Side chains at the interface of a minibinder and a NUDIX protein

The starting design is a helical minibinder of 89 residues that sits against strands and loops of its target, a MutT/NUDIX family protein. Every structure and outcome described here comes from prediction, and none from measurement.

Target sequence: MGRLIRNSAKALIIKNGKMLAIKLQENGEVWYIMPGGGQETEELLPDAACREVSEELGISVTPKELVFAVEGVHGERFHRVDLVFLCEYVAEIPNTALHGDTNQIGYDWLDIKTLNTQPLYPSKLRRQIMNLYEGKPHKVYLGNEEAGDPECLE

Starting design: NIMEELRDAVRRLLAKDLEVGRAVFAASRPVVKSGDAGEAERAAREIVAKHGLTEEDLRDILLLLNYMRENPEDGSVSSMFILMLLWNI

A model of the two together, with the target as the first chain:
């Protein structure tokens, strides 16, 4: 029996030239991921992105277009497909109990102009987010990011 | 090739339990800092005992810890752990 395919809906939230990222720490190393998480049954992808952002960060956003798709085809528990939506920040949601990954230590606003040198994963997003922010052409479908391959810094 | 062997070892350990993979990754820091093969052996055996693992698992853990100890400037195994953790959360 093969692994299940799981869709994760992710939010690209840009404010003042920076993007919002979930801050993780593992083995003394800080790394970042896009806010968001797994799509649930009967849930549309943009709604999943909004729900997960409210749960993880206590903020409300308005999802716009789908801008990227990237996969991890060899995840041990599942084959994960990340679908990234450009989202507009709306407001903080008061008095919300936050739910994050066990190694999540917070969030940061990452400077998009230097994103290619920052530990955002999957690394294929770094250059493409920079291109999108600069109004340059970007790819939508980014393919698989394989463990053990060099990080995509360019 | 060695990169495929390392990748497969990380994958097998994470398949057992993400916490086993996290424990191996965490043990790598003092092993690399010390450069001591004895530290790698002790850390590996402690993980095996704590998580009820097998001799095959011990071999996988030692392969990873010793590779990182012997190649401290090569971040490939750390990146394997990080990216595989990403794809499983």
């Amino acid at each position: 029996m093969g692994r299940l395919i799981r869709n994760s809906a992710k939010a690209l939230i840009i404010k003042n030239g920076k993007m919002l990222a979930i801050k993780l720490q593992e083995n003394g190393e800080v790394w970042y991921i896009m806010p968001g998480g797994g799509q649930e049954t009967e849930e549309l992808l943009p709604d999943a992105a909004c729900r997960e952002v409210s749960e993880e960060l206590g903020i409300s956003v308005t999802p716009k277009e789908l801008v990227f798709a990237v996969e991890g085809v060899h995840g041990e528990r599942f084959h994960r497909v990340d679908l990234v939506f450009l989202c507009e920040y709306v407001a903080e949601i008061p008095n919300t109990a936050l739910h994050g990954d066990t190694n999540q230590i917070g969030y940061d606003w990452l400077d998009i102009k230097t994103l290619n040198t920052q530990p955002l994963y999957p690394s294929k997003l770094r250059r493409q987010i920079m291109n999108l922010y600069e109004g340059k052409p970007h790819k939508v479908y980014l393919g698989n990011e394989e463990a053990g391959d060099p990080e995509c810094l360019e | 090739n060695i990169m495929e062997e390392l990748r497969d070892a990380v994958r097998r350990l994470l398949a057992k339990d993400l916490e086993v993979g996290r424990a191996v990754f965490a043990a790598s820091r003092p092993v690399v800092k010390s450069g001591d093969a004895g530290e790698a052996e002790r850390a590996a055996r402690e993980i095996v005992a704590k998580h009820g693992l097998t001799e095959e698992d011990l071999r996988d853990i030692l392969l990873l810890l010793n590779y990182m100890r012997e190649n401290p400037e090569d971040g490939s195994v750390s990146s394997m752990f990080i990216l595989m953790l990403l794809w499983n959360i």

Binder helix 5 supplies much of the interface. Its I82 and L86 lie on target W31 and Y121, its W87 rests among target E71, G72, R80, D82 and P122, and its M80, L83 and M84 meet the target loop around A147. Helix 2 runs past target E26 and N27, while R7 and R11 of helix 1 form salt bridges with target D149 and E146.

Each trial mutates the binder and is compared with the reference, the best design so far.

Trial 1, R29→K/I89→Y, ranks lower than the start. Binder R29 hydrogen bonds to the backbone of target N27, whereas I89 only brushes the target. Lysine may reproduce that bond poorly, but the variant cannot be placed reliably, so the cause stays open.

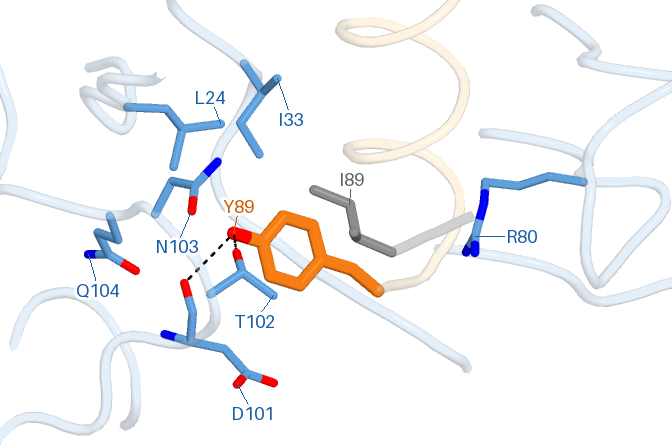
I89→Y near target L24, I33, R80 and D101, with the old side chain gray, the new one orange and target residues blue. In every panel, a dashed line is a polar contact in that particular model; the discussion ignores those that don't recur across predictions.

In trial 2, F25→L/S28→P/M80→L/W87→K, predicted affinity falls sharply. In the reference, binder F25 and S28 hold target N27, M80 touches target A147 and G148, and W87 packs broadly. No dependable pose emerges. A proline within helix 2 and the loss of two aromatic rings are all plausible costs.

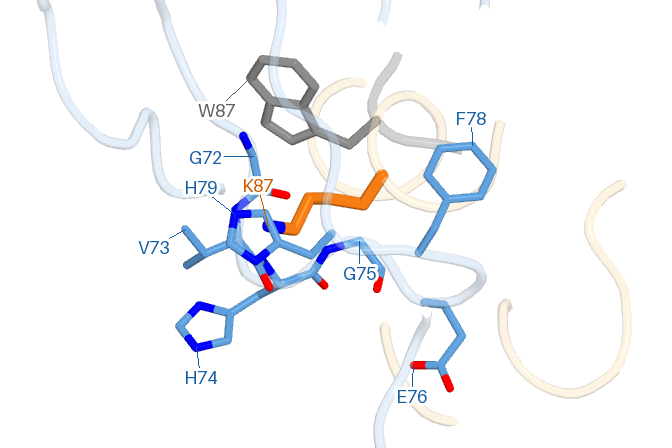
W87→K laid onto the reference pose, near target G72, H74, G75 and E76.

Trial 3 makes W87→E alone and is strongly disfavored by the calculation. The new contacts are uncertain, but glutamate cannot match tryptophan's broad packing surface. It would also bring negative charge toward target E71, D82 and E145, which probably compounds the loss.

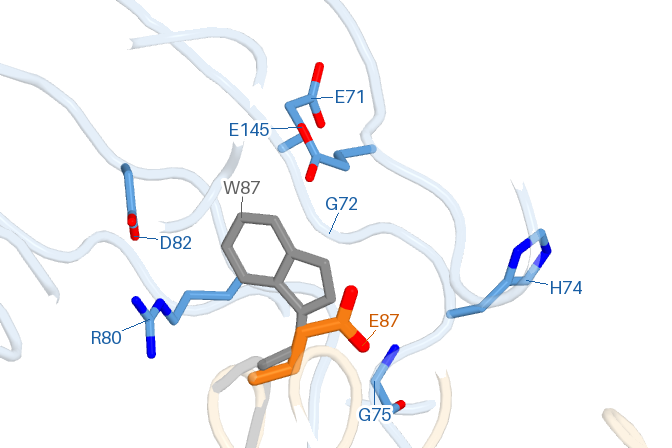
W87→E laid onto the reference pose, among target E71, R80, D82 and E145.

Trial 4, W87→P, is expected to hurt, though less severely, and again gives no reliable pose. Proline removes the ring and constrains the backbone without adding charge. The two single mutations together suggest that the tryptophan's packing matters in itself.

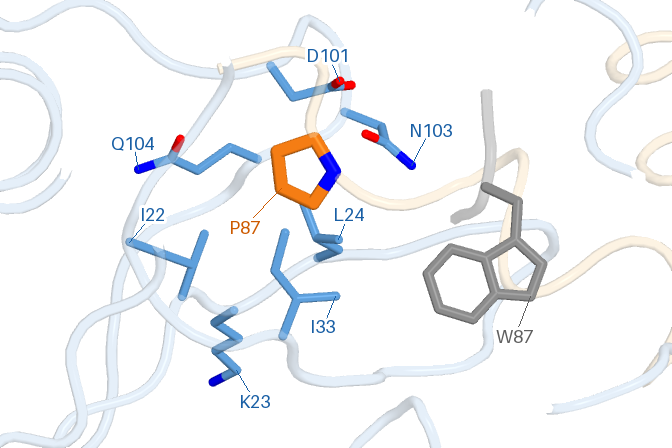
W87→P laid onto the reference pose, with target L24, I33, D101 and N103.

With L18→E/R22→K/F25→K/I82→V, trial 5 ranks lower. Binder L18 and F25, which lie against target R77 and E26/N27 respectively, become charged. The partner of target E26 changes to lysine, and the side chain on target W31 and Y121 shrinks. Lost nonpolar packing is a reasonable guess, with no trustworthy structure to confirm it.

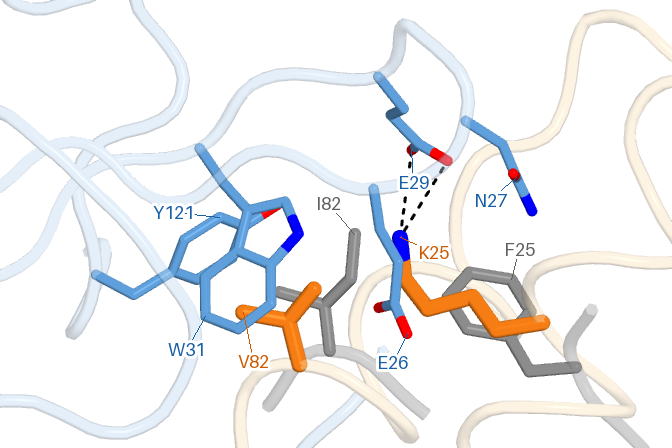
I82→V and F25→K beside target E26, N27, W31 and Y121.

Trial 6, R22→K/A26→M/R29→K/S79→G, is predicted to be very damaging. Binder A26 and S79 hardly reach the target, but the two arginines engage target E26 and N27. Lysine offers fewer hydrogen bonds than arginine, and glycine tends to loosen a helix. Either could contribute, though the variant's placement is unresolved.

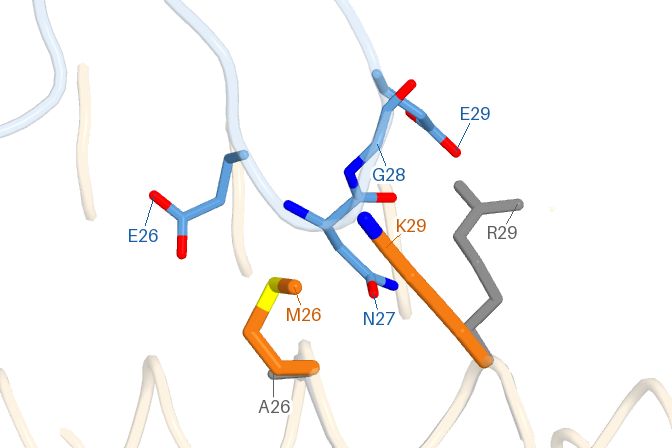
R29→K and A26→M laid onto the reference pose, beside target E26 through E29.

Predicted affinity falls in trial 7, R22→S/I82→K/L83→A/L86→F. Serine is probably too short to reach target E26, and the other mutations remodel the face of helix 5 that meets target W31, Y121 and E145 through A147. The model settles on no clear arrangement, and the four effects cannot be separated.

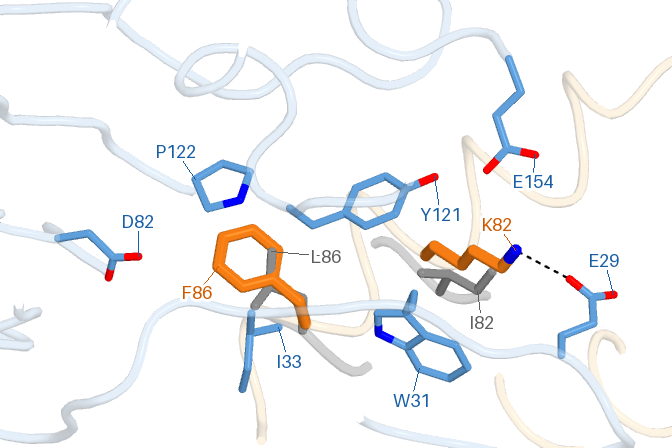
L86→F and I82→K near target E29, W31, I33 and Y121.

Trial 8, R22→A/L86→P, ranks far lower. Alanine cannot keep the salt bridge to target E26, and proline may distort helix 5 where its backbone hydrogen bonds to target R80. Both ideas rest on the old contacts, since the new ones are uncertain.

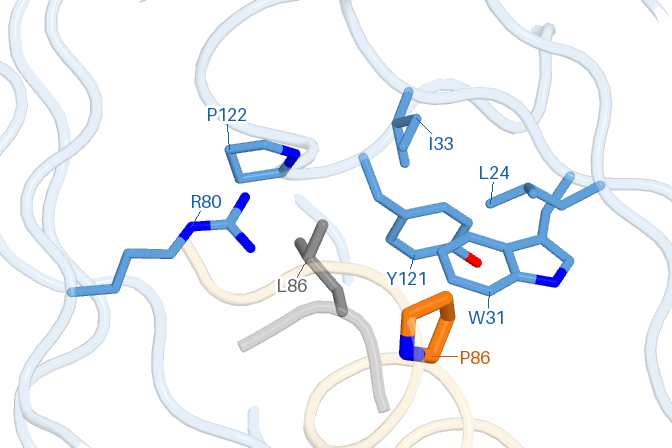
L86→P laid onto the reference pose, near target W31, I33, R80 and Y121.

Trial 9, R11→E/L83→M/L85→Y/L86→W, is predicted to be tolerated, ranking about level with the start, which remains the reference. Binder M83 adds contact with target Y121 and C152, and Y85 with target W31. Binder W86 reaches target E71 and R80, but its neighbor W87 loses them. Meanwhile, the salt bridge to target E146 becomes a pairing of like charges. Gains and losses may simply cancel.

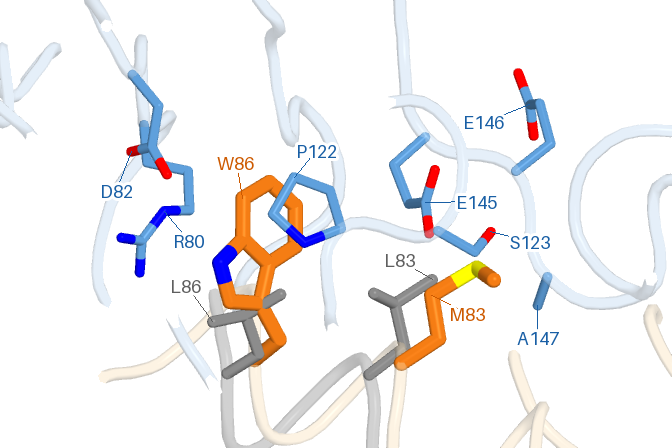
L86→W and L83→M near target R80, P122 and E145 through A147.

Trial 10 makes L86→A, and predicted affinity rises. Alanine gives up leucine's contacts with target I33, Y121 and P122, while keeping target W31 and the backbone bond to R80. Binder L83 now reaches target Y121 and P122, and binder I82 reaches target E29. A smaller side chain may let the helix settle better as a whole. A86 is carried forward in the new reference.

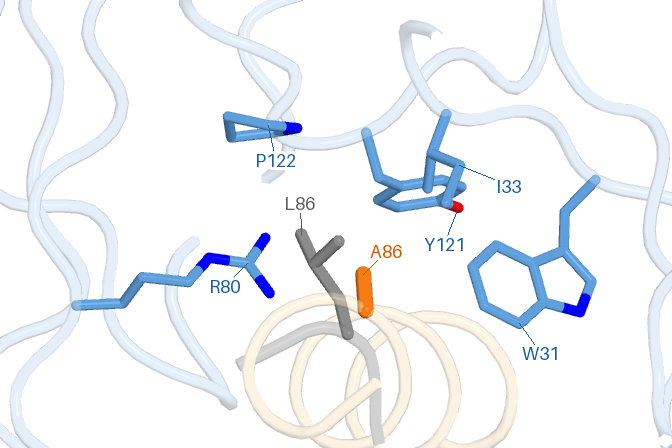
L86→A among target W31, I33, R80, Y121 and P122.

Trial 11, I82→R/L83→A, leaves predicted affinity about unchanged and is not kept. Binder R82 forms a salt bridge with target E29 while still lying on W31 and Y121. However, binder A83 retains only target Y121, and binder R7 loses its bridge to target D149. The new charge pair may offset these losses.

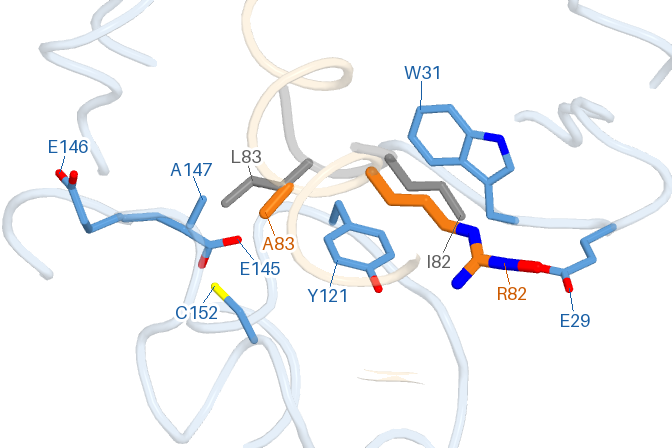
L83→A and I82→R near target E29, W31, Y121 and E145 through A147.

The calculation favors trial 12, G75→R/I82→Y. Binder position 75, previously without a steady contact, now forms a salt bridge with target E29. Binder Y82 stays on target W31 and Y121 and adds hydrogen bonds to E29 and the backbone of E26. Both side chains suit this acidic edge, and neither can take sole credit. Both enter the reference.

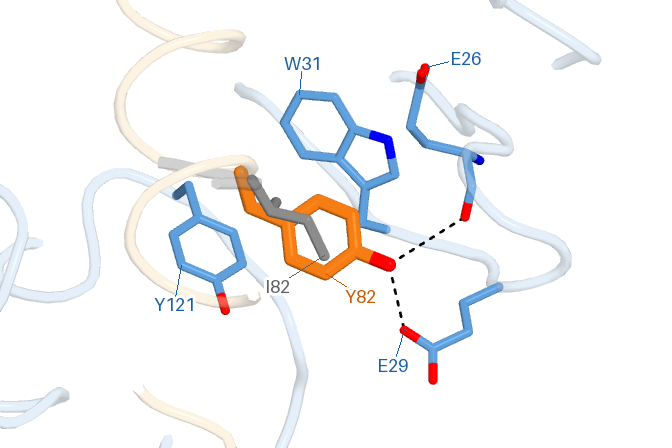
I82→Y beside target E26, E29, W31 and Y121.

Trial 13, L14→F/D17→G/S78→I/Y82→I, ranks higher and becomes the reference. Binder F14 rests on target E76, which leucine only grazed, and G17 removes a negative charge near that same glutamate. Binder I78 gains contact with target E29, and S79 now hydrogen bonds to target Y121 in place of E151. Position 82 returns to isoleucine, giving up tyrosine's hydrogen bonds but still covering target W31 and Y121. Glutamates have nonpolar stems, and packing against them may account for part of this joint gain.

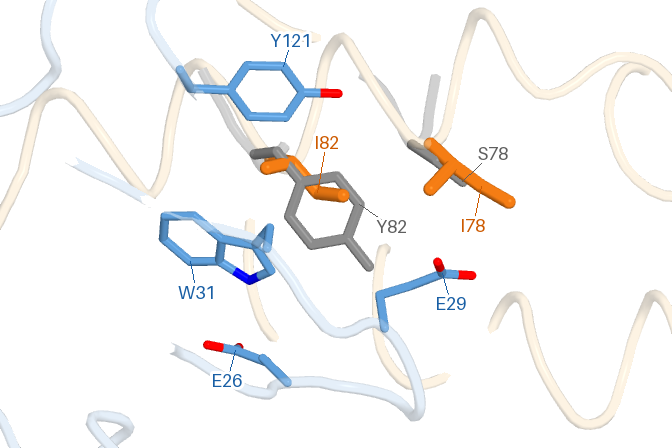
Y82→I and S78→I beside target E26, E29, W31 and Y121.

Trial 14, A15→S/L83→S/W87→Q/I89→R, is disfavored by the calculation. Binder R89 gains a salt bridge with target D101, S83 and Q87 hydrogen bond to the target backbone, and S15 scarcely touches target E76. Yet Q87 keeps only target G72 of tryptophan's packing partners, and S83 covers less than leucine did. The new polar contacts apparently do not repay the lost packing.

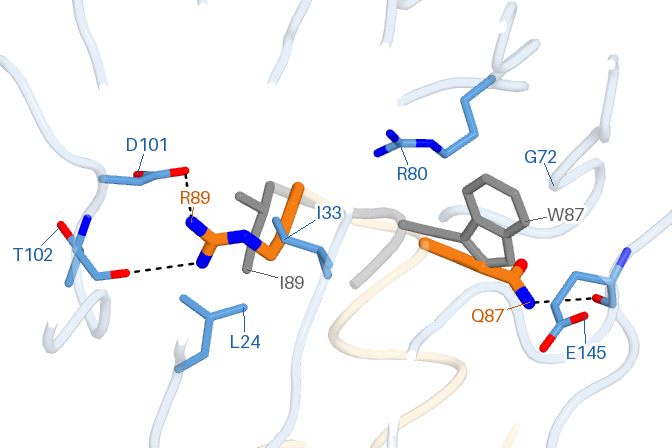
W87→Q and I89→R near target G72, R80, D101 and E145.

A86→F, in trial 15, is expected to hurt. Phenylalanine adds contacts with target I33, Y121 and P122, but binder L83 loses target P122, and binder L18 and S28 lose contacts with target E76 and N27. Bulk here seems to displace contacts elsewhere, as it may have in trial 9, where tryptophan was tolerated alongside other mutations.

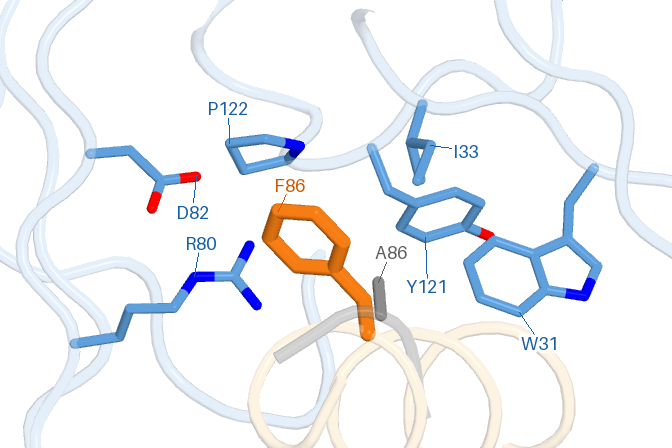
A86→F among target W31, I33, R80, Y121 and P122.

In trial 16, A86→L/N88→M, predicted affinity falls steeply. Binder L86 touches target Y121 and P122 but loses W31 and the backbone bond to R80. Binder M88 stays against target E76 but lacks asparagine's hydrogen bond to the backbone of R77. The end of helix 5 thus loses polar anchors, and both mutations may share the blame.

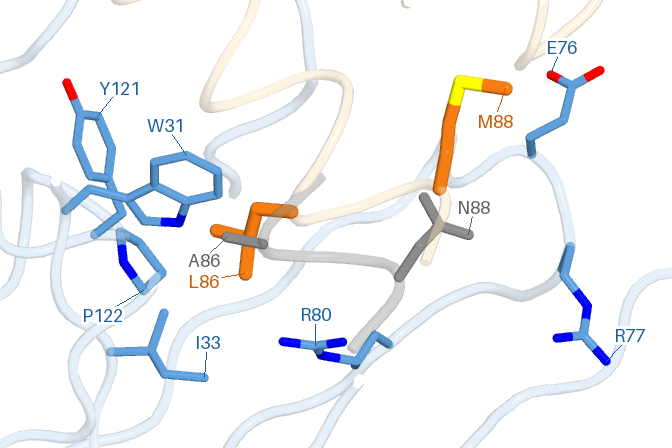
A86→L and N88→M near target W31, E76, R77, R80 and Y121.

Trial 17, L18→R/R22→W/S79→Y/I78→M, ranks far lower. Binder R18 leaves target E76, and W22 touches target E26 without the former salt bridge. Binder M78 stays on target E29, while Y79 gains packing and hydrogen bonds to target S123 and E145. At the same time, binder L83 comes away from target Y121 and P122. The losses on both helices probably outweigh what tyrosine adds.

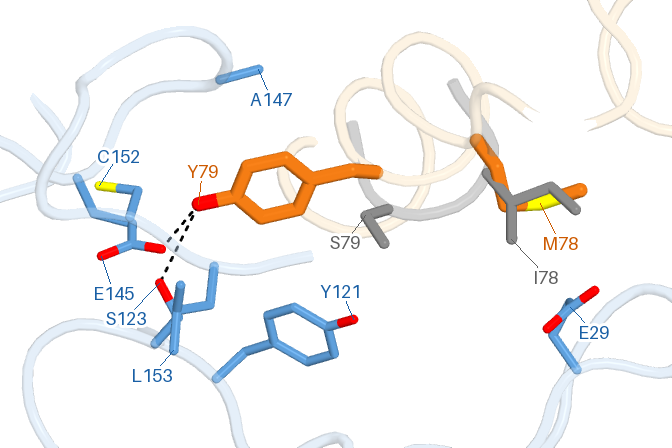
S79→Y and I78→M near target E29, Y121, S123 and E145.

The best design overall is that of trial 13, which ranks far above the start in predicted affinity and differs from it by L14→F/D17→G/G75→R/S78→I/L86→A.

Final design: NIMEELRDAVRRLFAKGLEVGRAVFAASRPVVKSGDAGEAERAAREIVAKHGLTEEDLRDILLLLNYMRENPEDRSVISMFILMLAWNI

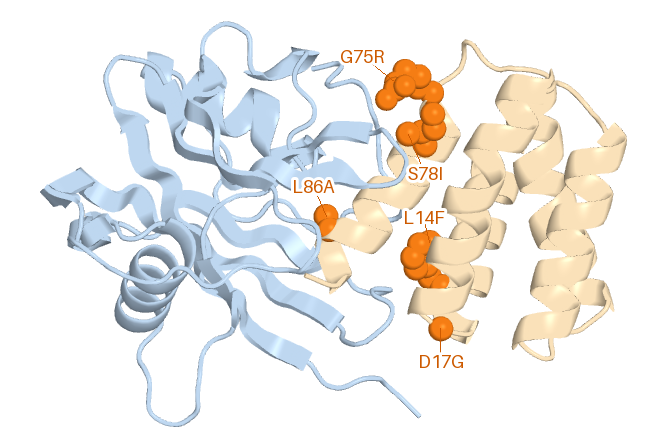
The whole final complex, with the target pale blue, the binder pale orange and side chains that differ from the start as orange spheres.

For this target, the predictions favor a closely seated helix 5 with tryptophan at binder position 87 and a small alanine at 86, the two preferences supported by single mutations. Around them, the best design uses nonpolar I82 and L83 to cover target W31, Y121 and P122, and N88 to hydrogen bond to the backbone of target R77. Evidence from combined mutations favors meeting the target's glutamates with both charge and packing: binder R22 at target E26, binder R75 and I78 at target E29, and binder F14 and L18, beside an uncharged position 17, at target E76. Binder F25, S28 and R29 hold target N27.

The predictions argue against replacing W87, especially with an acid, and against enlarging A86. Less directly, they disfavor proline in the contacting helices and trading established packing or salt bridges for new contacts elsewhere.